A tryptophan in a loop of ribosomal protein L22 like 1 is the landmark of this site: a broad, flat, aromatic surface close to a stretch rich in acidic residues. The target is a close relative of the ribosomal protein L22. The binder is an antibody Fv, with a heavy chain (HC) and a light chain (LC). Structures and outcomes alike are computed: a structure prediction model's view of the interface, not an experiment, decides whether a swap ranks better or worse.

The target's sequence: MAPQKDKKPKKSTWKFNLDFTHPIEDGIFDSGNFEQFLREKVKVNGKTGNLGNVVHIECFKNKITVVSEKQFSKRYLKYLTKKYLKKNNLRDWLRVVASDKETYELRYFQISQDEDGSESED
The starting antibody, HC then LC: VH: QVQLVQSGAEVKKPGSSVKVSCKASGGTILVPSLSWVRQAPGQGLEWMGWIAPILGKTNYAQKFQGRVIITADESSNTAYMELNSLKSEDTAVYYCAKKTYYYDRDSGKEIDRELAIWGQGTMVTVSS VL: DIVLTQTPLSLPVSLGDQASISCRSSQSLLDSDGVNKLHWYLQKPGQSPKLLIYKASNRVSGVPDRFSGSGSGTDFTLKISRVEAEDLGVYFCSQSLEAPTYTFGAGTKLELK

Numbering runs sequentially along each chain, so it differs from the usual antibody schemes. The landmark is the target's Trp93. In the starting model, HC Leu30, Val31 and Ile54 pack against it, while HC Lys99 forms a salt bridge with the target's Asp26. Each round tests a change on the current lead, the best design so far.

Q: HC Ser33 sits in CDR-H1, near the acidic stretch. What does S33E do?

A: It ranks worse, so serine stays. Ser33 makes only slight contact with the target's Asp26, and the model can't place Glu33 with confidence. A likely reason is charge: glutamate brings a second negative group towards an aspartate.

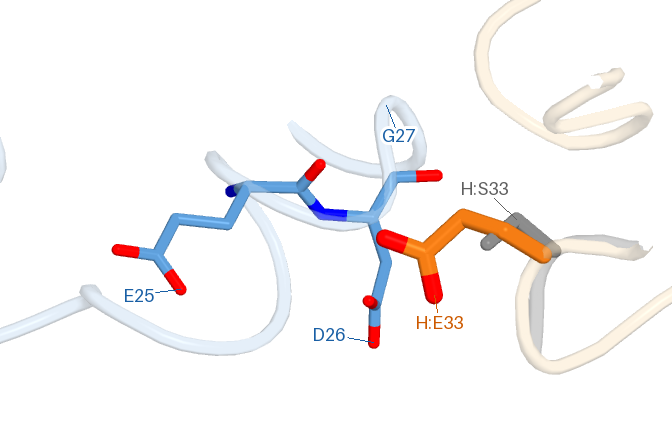
HC S33E laid onto the earlier design's pose, with the old side chain in gray, the new one in orange and the target's Glu25, Asp26 and Gly27 in blue. The close-ups each come from a single predicted structure, whose polar contacts are dashed; the discussion ignores those that don't recur across predictions.

Q: HC Leu55 is a greasy residue in CDR-H2. What if it becomes charged, through L55K?

A: The design ranks better and becomes the current lead. Leu55 packs on the target's Gly27, Ile28, Phe29 and Asp30; Lys55 keeps only Ile28. Fewer contacts can't explain a gain, but a positive charge plausibly suits this acidic neighborhood. HC Tyr103 also gains a backbone-to-backbone hydrogen bond with the target's Gln113.

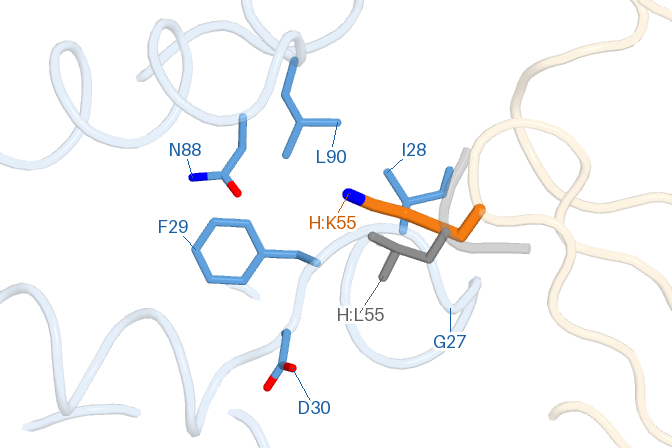
HC L55K beside the target's Gly27, Ile28, Phe29, Asp30, Asn88 and Leu90.

Q: Next come two swaps at once, one in CDR-H3 and one in CDR-L3: HC D112S + LC P100F. Do they help?

A: Together they rank better, and both are carried forward. HC Asp112 packs on the target's His22 and lies near Glu25, a like charge; Ser112 only grazes both. LC Pro100 has slight contact with Glu25, whereas Phe100 packs on Gly27. Relief from repulsion and a larger aromatic surface may both contribute, but this round can't divide the credit.

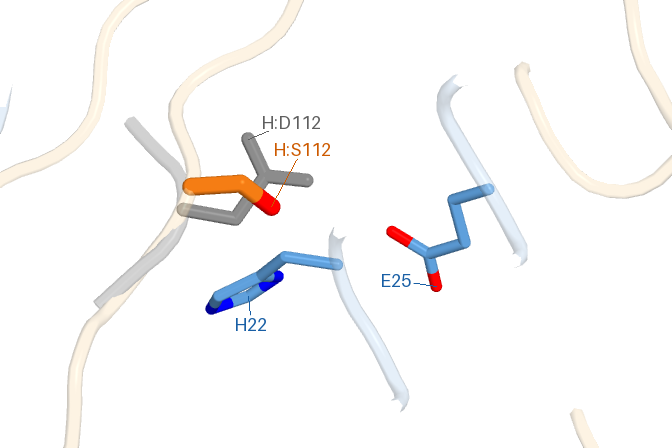
HC D112S beside the target's His22 and Glu25.

Q: LC Ala99 is the neighbor of the new phenylalanine. Does the stiffer A99P matter?

A: It ranks about the same, and alanine stays. Neither side chain has a steady contact with the target, which fits the flat result.

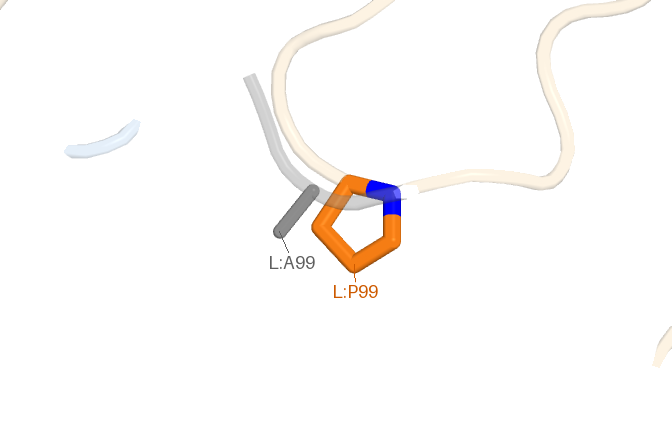
LC A99P, with no target residue close enough to be drawn.

Q: HC Gly108 lies in CDR-H3 and has no side chain to offer. What does a long, positive one do, in G108R?

A: It ranks about the same, so glycine stays. The backbone of Gly108 hydrogen-bonds to the target's Arg107, while the binder's new Arg108 merely brushes that residue. Elsewhere, HC Thr28 gains packing on Trp93 and HC Lys99 loses its salt bridge with Glu25. These changes may roughly cancel.

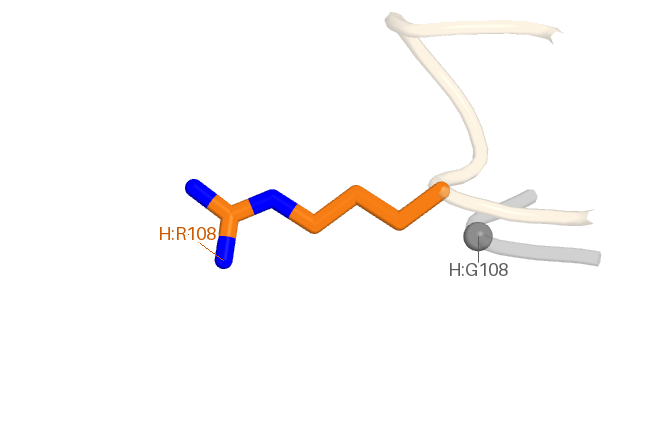
HC G108R, with no target residue close enough to be drawn.

Q: What if HC position 55 goes back to leucine while CDR-H3 loses an arginine: K55L + R113H?

A: The pair ranks worse, and the current lead keeps Lys55 and Arg113. Both lysine and leucine pack on the target's Ile28, but only the lysine side chain hydrogen-bonds to the backbone of Asn88. Arg113 has a salt bridge with the target's Glu115; His113 has no steady contact. Losing polar and charged partners probably hurts, though the two effects aren't separated.

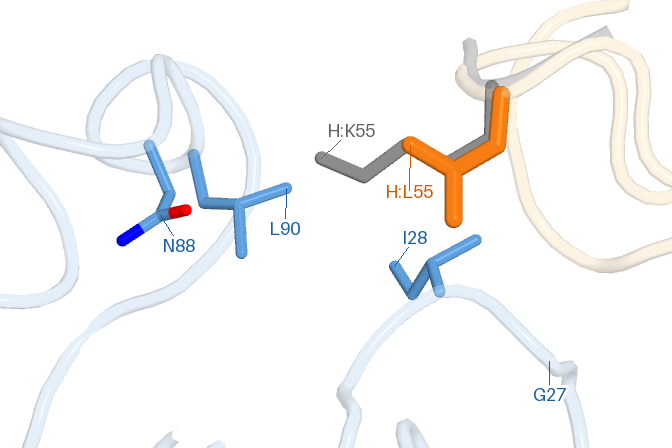
HC K55L beside the target's Gly27, Ile28, Asn88 and Leu90.

Q: HC Pro32 is a compact, rigid residue in CDR-H1. Can the longer, flexible methionine of P32M replace it?

A: No, it ranks far worse, and proline stays. Pro32 packs on the target's Ile111, but Met32 finds no steady contact and the whole pose shifts. HC Tyr101 also loses Ile111, and LC Lys37 loses its salt bridge with Glu25. Methionine's different size and flexibility may be what this spot can't absorb.

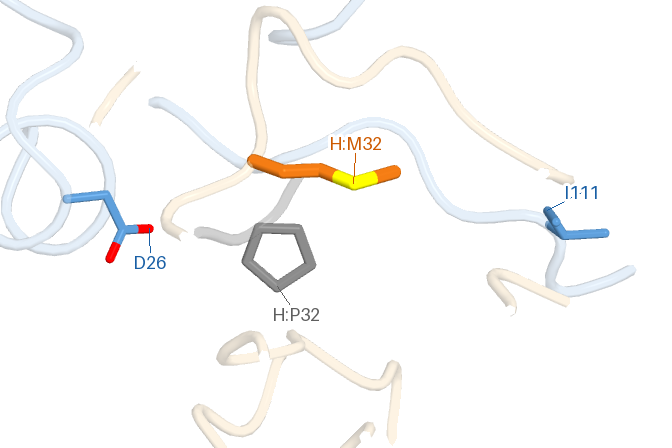
HC P32M beside the target's Asp26 and Ile111.

Q: LC Ser32 sits in CDR-L1, towards the edge of the site. Does a big aromatic help there, in S32W?

A: It ranks about the same, and serine stays. Ser32 has only a light touch on the target's Lys61, while Trp32 packs on Phe60, Lys61 and Asn62. HC Lys109 gains a salt bridge with Glu105, but HC Lys99 loses Glu25 and LC Asp31 loses Lys61. The lost charge pairs may offset the added surface.

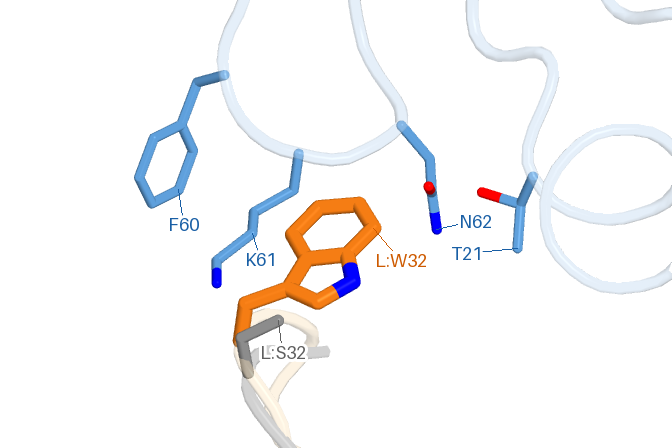
LC S32W beside the target's Thr21, Phe60, Lys61 and Asn62.

Q: Two small trims follow in the heavy chain, in CDR-H1 and CDR-H2: T28S + A52G. How much can such minor changes matter?

A: A great deal, it seems: the pair ranks far worse, and neither is kept. Thr28 has no steady contact in the current lead, and Ala52 lightly touches the target's Asp26, Gly27 and Ile28. Neither replacement is placed with confidence. Those modest contacts don't explain so large a drop, and the culprit can't be singled out.

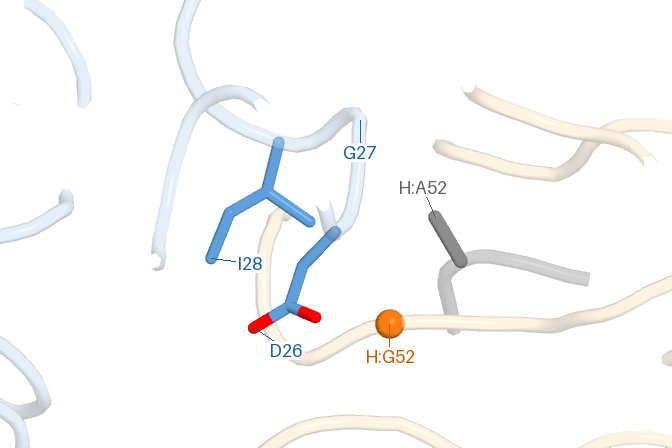
HC A52G beside the target's Asp26, Gly27 and Ile28.

Q: Back at LC position 32, what does the gentler S32T do?

A: It ranks about the same, so serine remains. Thr32 packs on the target's Phe60 where Ser32 just touches Lys61, yet HC Lys99 again loses its salt bridge with Glu25. As with tryptophan, extra contact here may be paid for elsewhere.

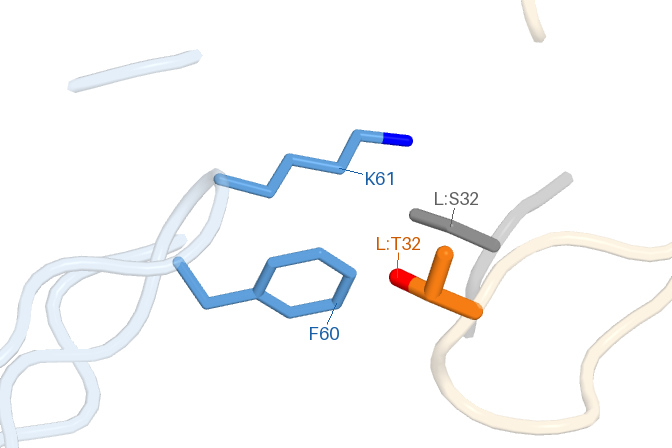
LC S32T beside the target's Phe60 and Lys61.

Q: LC Phe100 is one of the swaps carried forward. Does adding a hydroxyl, in F100Y, change anything?

A: It ranks about the same, and phenylalanine stays. Both rings pack on the target's Gly27, so the shared aromatic surface probably matters more than the hydroxyl.

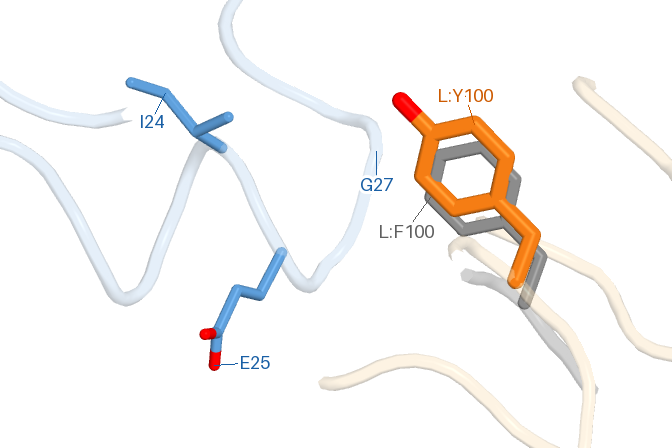
LC F100Y beside the target's Ile24, Glu25 and Gly27.

Q: What happens when CDR-H1 gains a proline and CDR-H3 gives up its arginine, in HC V31P + R113G?

A: The pair ranks far worse and is dropped. Val31 packs on the target's Trp93, Tyr108 and Ile111; Pro31 loses Ile111. Gly113 can't keep Arg113's salt bridge with Glu115. HC Leu30 also comes off Trp93, and HC Lys55 off Ile28. Lost greasy packing and lost charge pairing both fit, but neither can be blamed alone.

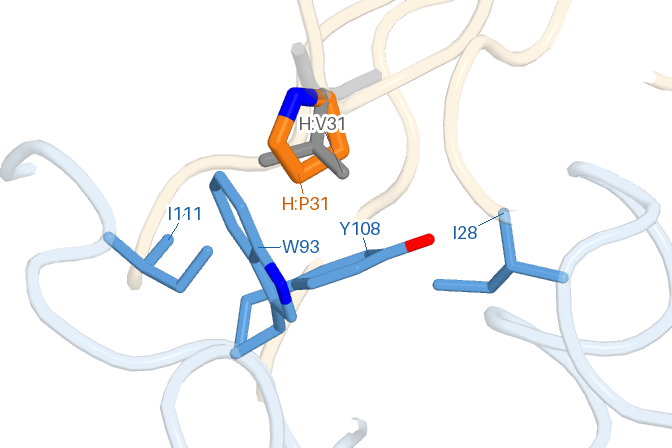
HC V31P beside the target's Ile28, Trp93, Tyr108 and Ile111.

Q: Two CDR-H3 residues change next: HC K99L + Y103D. Can the loop do without its lysine and this tyrosine?

A: Not both at once: the pair ranks far worse, and both originals stay. Lys99 has salt bridges with the target's Glu25 and Asp26, which leucine can't form. Tyr103 packs on Arg107 and shares a backbone-to-backbone hydrogen bond with Gln113. Neither new residue is placed with confidence. Losing the positive charge among acids is a likely factor, but its share is unknown.

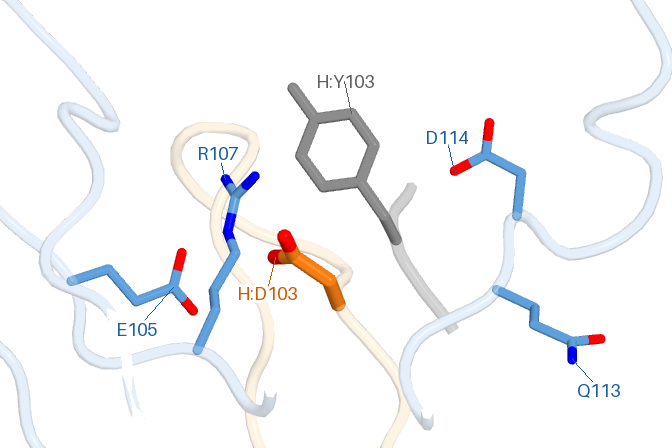
HC Y103D laid onto the earlier design's pose, beside the target's Glu105, Arg107, Gln113 and Asp114.

Q: HC Glu110, also in CDR-H3, is charged and well connected. What does the greasy E110I do?

A: It ranks better and becomes the current lead. Glu110 packs on the target's His22 and Arg107, and its side chain hydrogen-bonds to Ser112, but it also sits near Glu105, a like charge. Ile110 gives up the hydrogen bonds, keeps both packing partners and adds Ile111. Trading repulsion for greasy contact is a plausible reason.

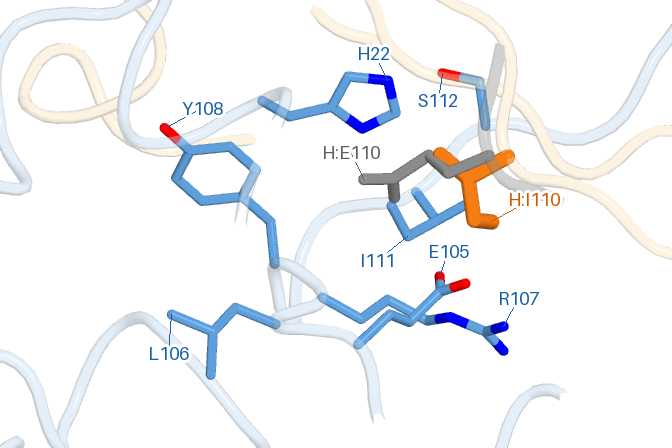
HC E110I beside the target's His22, Glu105, Leu106, Arg107, Tyr108, Ile111 and Ser112.

That last lead is the overall best. It carries HC L55K, D112S and E110I plus LC P100F, and ranks far better than the start, with moderate confidence in its predicted interface.

The final sequence, HC then LC: VH: QVQLVQSGAEVKKPGSSVKVSCKASGGTILVPSLSWVRQAPGQGLEWMGWIAPIKGKTNYAQKFQGRVIITADESSNTAYMELNSLKSEDTAVYYCAKKTYYYDRDSGKIISRELAIWGQGTMVTVSS VL: DIVLTQTPLSLPVSLGDQASISCRSSQSLLDSDGVNKLHWYLQKPGQSPKLLIYKASNRVSGVPDRFSGSGSGTDFTLKISRVEAEDLGVYFCSQSLEAFTYTFGAGTKLELK

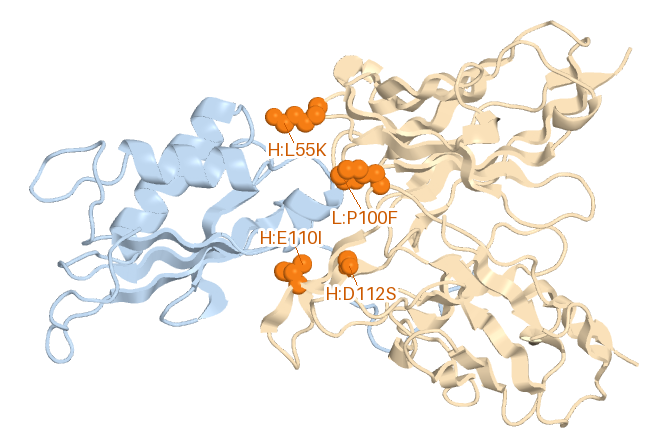
The whole final complex, with the target in pale blue, the binder in pale orange and the side chains that differ from the start as orange spheres.

What does this target want from a binder? The predictions favor a greasy patch beside positive charge. HC Leu30, Val31 and Ile54 cover Trp93, and HC Pro32 is best left alone. HC position 110 favors a greasy side chain over an acid. Facing Glu25 and Asp26, HC Lys99 supplies the positive charge, and lysine looks better than leucine at HC 55. HC Arg113 pairs with the acidic tail of the site, and both rounds that remove it rank worse, though always alongside another swap. LC position 100 accepts either phenylalanine or tyrosine, while LC 32 and 99 and HC 108 tolerate the changes tried without gaining. The thing to avoid is new negative charge near Glu25 and Asp26, as at HC 33. Trimming HC 28 and 52 together also looks risky, for reasons the contacts leave open. Whether any of these designs really binds remains unknown.